The target is the DNA repair protein Rad52/59/22.

Target sequence: MSNLELWHKVEKTNPKYTKKANVRGNNITSIAPQFQIMNVTEQFGVYGEKWGFKEINLDYTLSISHGLVIFKAVFFFPKGEFPIVNAISLFMDNAKTKVDDNFAKKVETDSLTKAISKLGFNADIFLGKFDDQRYLDEVTKEFTPKETIDNIRFEKALESIKQGTYTVDKLKASFELTELQVKSLMLL

Starting minibinder sequence: SNTEGKSPEELRLLRLRTMFQIRARALWREARRARRAGSPQADRLERMARMAEEVAAEFGAAARRAGQ

All structures and binding outcomes described here are computed predictions rather than measurements.

The first candidate carries Phe20Asn in helix 1 of the binder, where the phenylalanine rests against target residues Leu158, Ser184 and Leu187. Judged against the starting sequence, the mutation confers greatly diminished predicted binding and is discarded. The model finds no reliable placement for the variant, probably because a small polar amide cannot replace an aromatic ring on this largely hydrophobic patch.

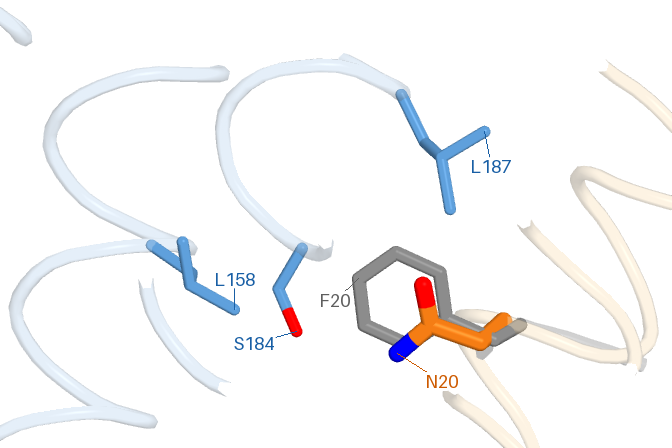
Phe20Asn is laid onto the starting pose, with the old side chain gray, the new one orange, and target Leu158, Ser184 and Leu187 blue. In every panel, a dashed line is a polar contact in that particular model; the discussion ignores those that don't recur across predictions.

In helix 2, Phe59Tyr adds a hydroxyl to a ring that contacts target Leu180. The model suggests that this leaves affinity higher than before, and the candidate becomes the parent sequence. The tyrosine keeps the leucine contact and forms a hydrogen bond with target Ser184, while binder Glu58 gains a salt bridge to target Lys183. The benefit likely comes from adding a polar interaction without sacrificing aromatic packing.

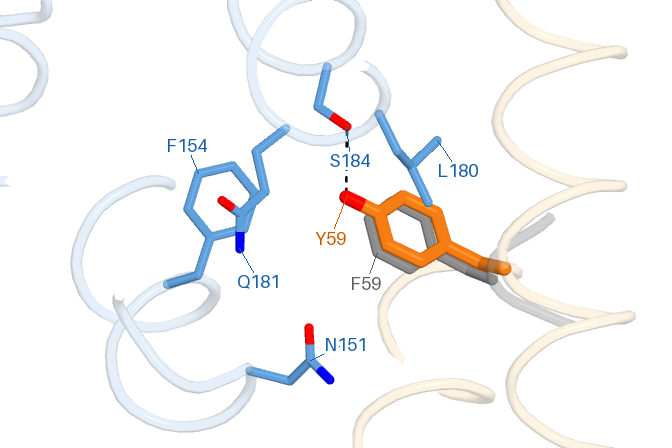
Phe59Tyr is shown with target Asn151, Phe154, Leu180, Gln181 and Ser184.

Glu58Gln neutralizes that neighboring glutamate, which lies against target Leu180 as well as pairing with Lys183. In silico, the variant's affinity is on par with the parent sequence, which is retained. Glutamine preserves the packing but loses the salt bridge, suggesting that the charge pair contributes little.

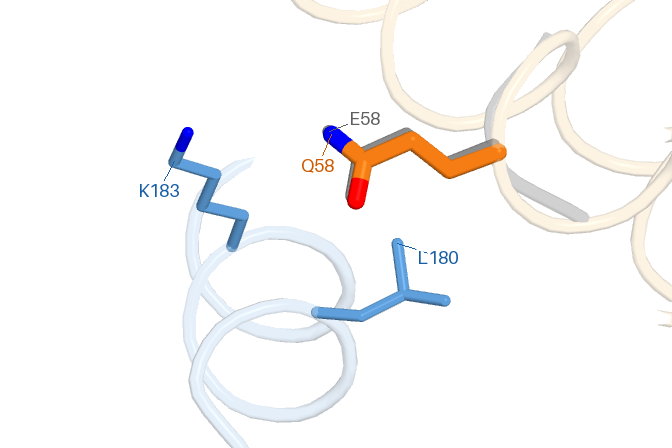
Glu58Gln appears beside target Leu180 and Lys183.

Arg23Ile replaces a helix 1 arginine that hydrogen bonds to the backbone of target Leu187. Relative to the parent sequence, the mutation confers diminished predicted binding and is dropped. Isoleucine only grazes that leucine, and its inability to donate a side-chain hydrogen bond plausibly explains the decline.

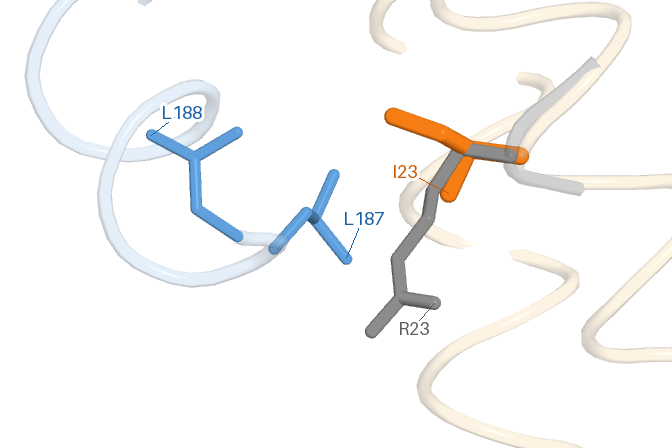
Arg23Ile is drawn with target Leu187 and Leu188.

One turn earlier, Met19His alters a residue in glancing contact with target Glu155, Leu158 and Glu159. The model suggests that affinity ends up lower than before, so methionine stays. Histidine settles against target Lys162, while binder Arg15 loses its contact with target Glu155. The rigid ring may fit here less easily than a flexible chain, disturbing nearby packing.

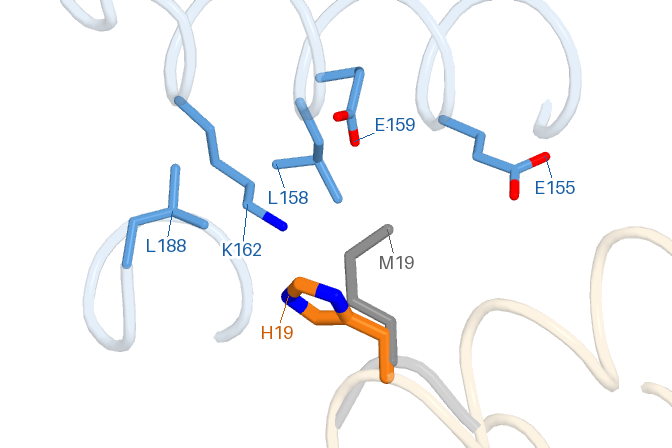
Met19His is shown among target Glu155, Leu158, Glu159 and Lys162.

The next candidate applies Phe20Asn to the parent sequence containing Tyr59, where the ring at position 20 still meets target Leu158, Ser184 and Leu187. In silico, affinity declines sharply, and the mutation is rejected. Again no dependable bound arrangement emerges, implying that the added hydrogen bond from helix 2 cannot compensate for losing this hydrophobic anchor.

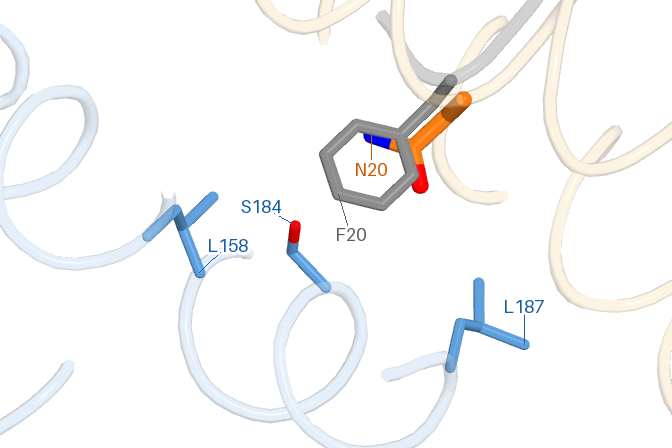
Phe20Asn appears with target Leu158, Ser184 and Leu187.

Arg12Thr shortens a helix 1 side chain that contacts target Ile152 and forms a salt bridge with target Glu155. Judged against the parent sequence, it confers improved predicted binding and is carried forward alongside Phe59Tyr. Threonine fits against target Asn151, Ile152 and Glu155. Elsewhere, target Lys183 gains a contact with binder Met51 and loses its salt bridge to binder Glu58. A compact residue may suit this site better, and it also removes a positive charge that lies near target Lys156 in the starting complex.

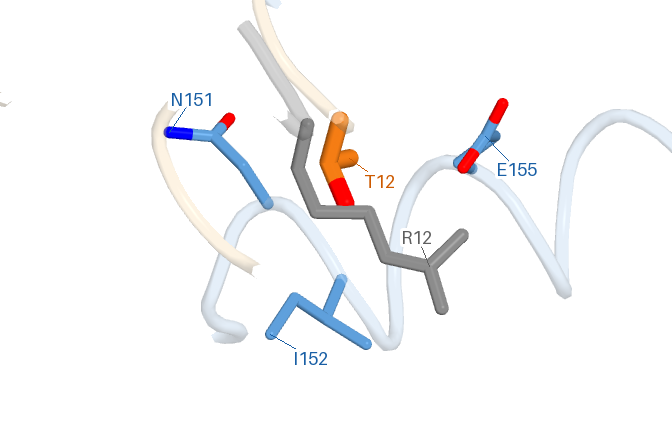
Arg12Thr is drawn with target Asn151, Ile152 and Glu155.

Ala26Glu introduces a charge farther along helix 1, where alanine makes no consistent contact with the target. The model suggests that affinity remains where it was, and the parent sequence stands. Glutamate likewise finds no regular partner, presumably because the position lies outside the interface.

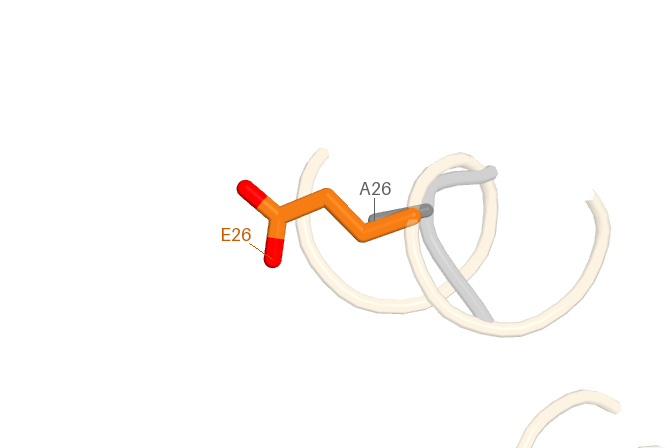
Ala26Glu is shown with no target residue near enough to draw.

Leu13Val trims a helix 1 leucine that leans on target Asn151. Computed affinity matches that of the parent sequence, and leucine is kept. Valine reaches the same asparagine, so this contact apparently does not require the longer side chain.

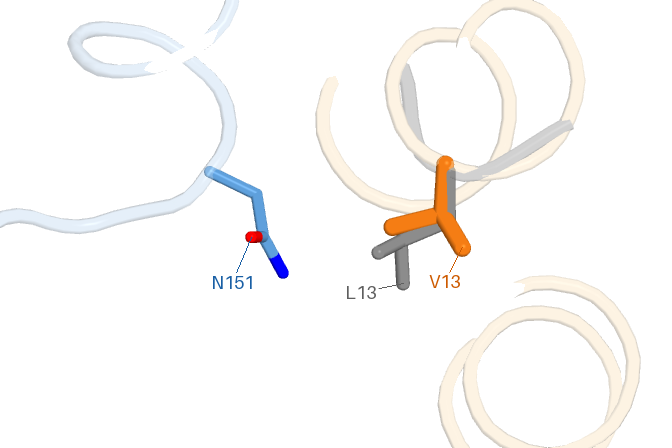
Leu13Val appears beside target Asn151.

In helix 2, Met48Lys replaces a methionine that only brushes target Met186 and Leu187. Compared with the parent sequence, it confers essentially no change in predicted binding and is not adopted. Lysine makes fuller contact with target Leu187, perhaps through its aliphatic stem, but packing at this peripheral site seems to add little.

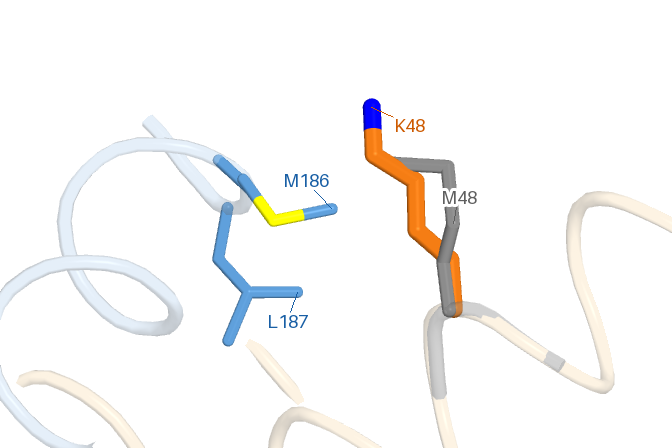
Met48Lys is drawn with target Met186 and Leu187.

Ala52Gly removes a helix 2 methyl group that sits against target Leu187. The model leaves affinity about where it was, and the parent sequence keeps alanine. Glycine scarcely reaches the leucine, suggesting that this small contact is dispensable, although glycine generally makes helices less stable.

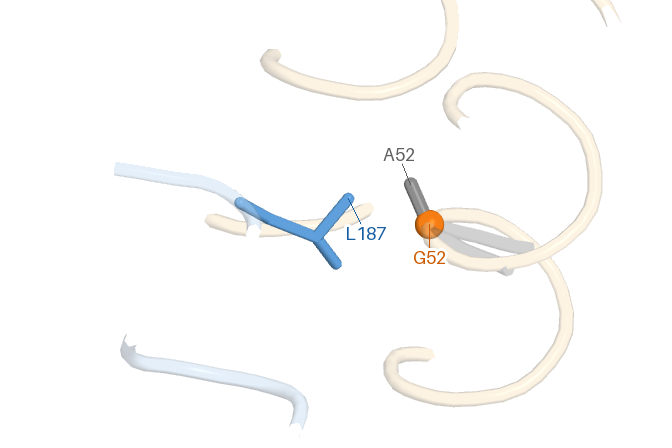
Ala52Gly is shown next to target Leu187.

Met19Arg returns to the helix 1 methionine, which now lightly skirts target Leu158, Glu159 and Lys162. In silico, affinity is level with the parent sequence, and the mutation is set aside. Arginine lies along target Leu158 and forms a salt bridge with target Glu159. Its flexibility may let it fit where histidine is penalized, while the cost of desolvating the charges could offset the new interactions.

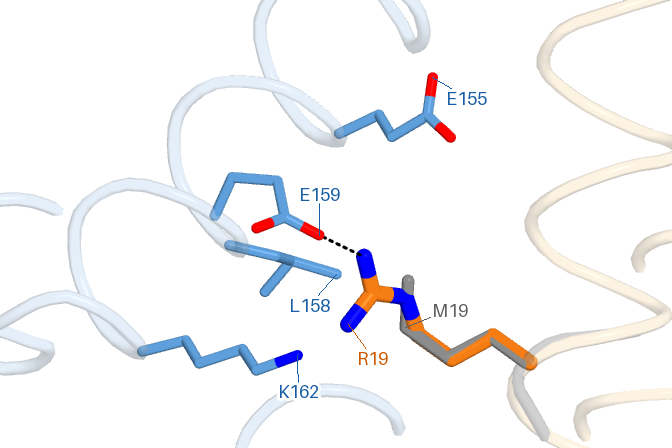
Met19Arg appears among target Glu155, Leu158, Glu159 and Lys162.

Leu16Ile moves the branch point of a helix 1 side chain that abuts target Glu155. Judged against the parent sequence, it confers no appreciable change in modelled binding and is not retained. Isoleucine keeps that contact, while target Leu158 trades binder Phe20 for binder Met19, and binder Met51 parts from target Lys183. These rearrangements may roughly cancel.

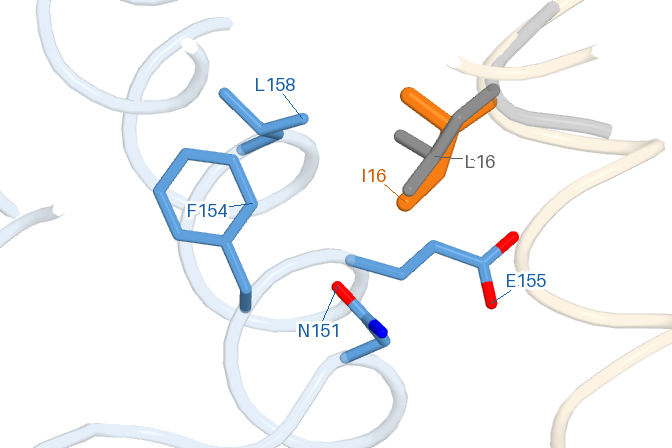
Leu16Ile is drawn with target Asn151, Phe154, Glu155 and Leu158.

Near the beginning of helix 1, Glu9Leu replaces a glutamate in marginal contact with target Asn151 and Ile152. The model suggests that affinity is much as before, so glutamate remains. Leucine nestles against target Ile152, but binder Thr12 loses contact with target Asn151, possibly exchanging one modest interaction for another.

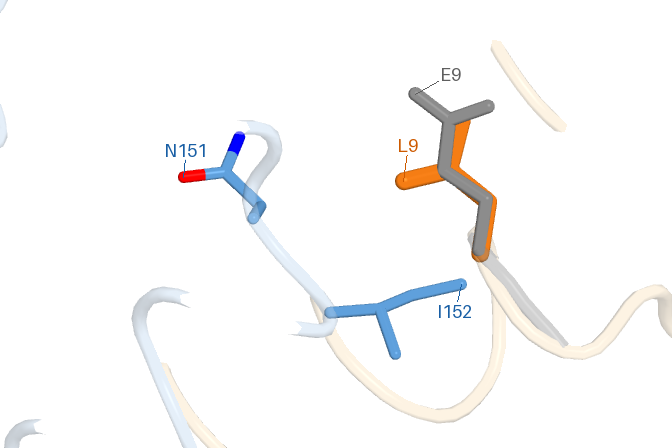
Glu9Leu is shown with target Asn151 and Ile152.

Glu58Ile substitutes a hydrophobic residue for the helix 2 glutamate, which now rests on target Leu180 without a salt bridge. In silico, affinity is on par with the parent sequence, and the mutation is not taken up. Isoleucine meets the same leucine, as glutamate and glutamine do, so the position appears largely indifferent to charge and polarity.

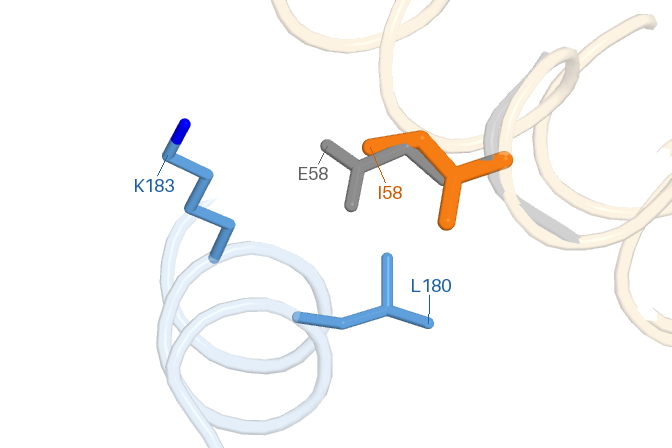
Glu58Ile appears beside target Leu180 and Lys183.

The highest-ranked design in the series combines Phe59Tyr and Arg12Thr. Its interface is modelled with confidence, and it is predicted to bind far better than the starting minibinder.

Final sequence: SNTEGKSPEELTLLRLRTMFQIRARALWREARRARRAGSPQADRLERMARMAEEVAAEYGAAARRAGQ

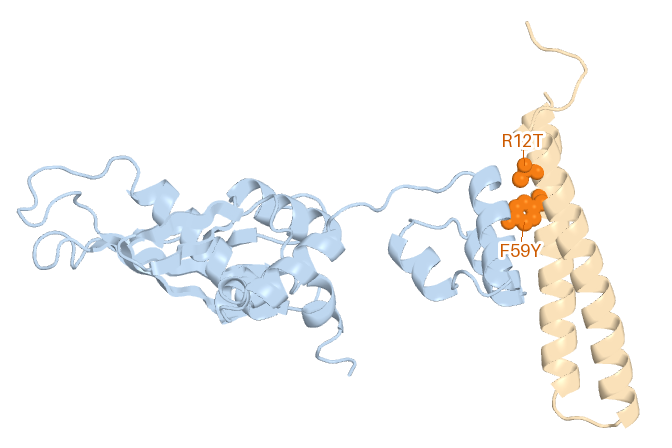
The whole final complex shows the target in pale blue and the binder in pale orange, with the Arg12Thr and Phe59Tyr side chains as orange spheres.

The predictions favor a binder that covers the hydrophobic surface formed by target Leu158, Leu180 and Leu187 and adds hydrogen bonds around it. On the binder, this means a large nonpolar ring at position 20, a tyrosine at 59 that reaches target Ser184, and a long donor such as arginine at 23 for the backbone of target Leu187. Binder Met51 and Val55 supply further packing, although neither is tested by mutation. Near target Asn151, Ile152 and Glu155, compact threonine is preferred to arginine at binder position 12.

Binder positions 9, 13, 16, 26, 48, 52 and 58 tolerate the mutations examined without predicted gain, and salt bridges from positions 19 and 58 appear to offer little. The changes to avoid, according to the model, are histidine at 19, a short aliphatic residue at 23 and, above all, a small polar residue in place of Phe20.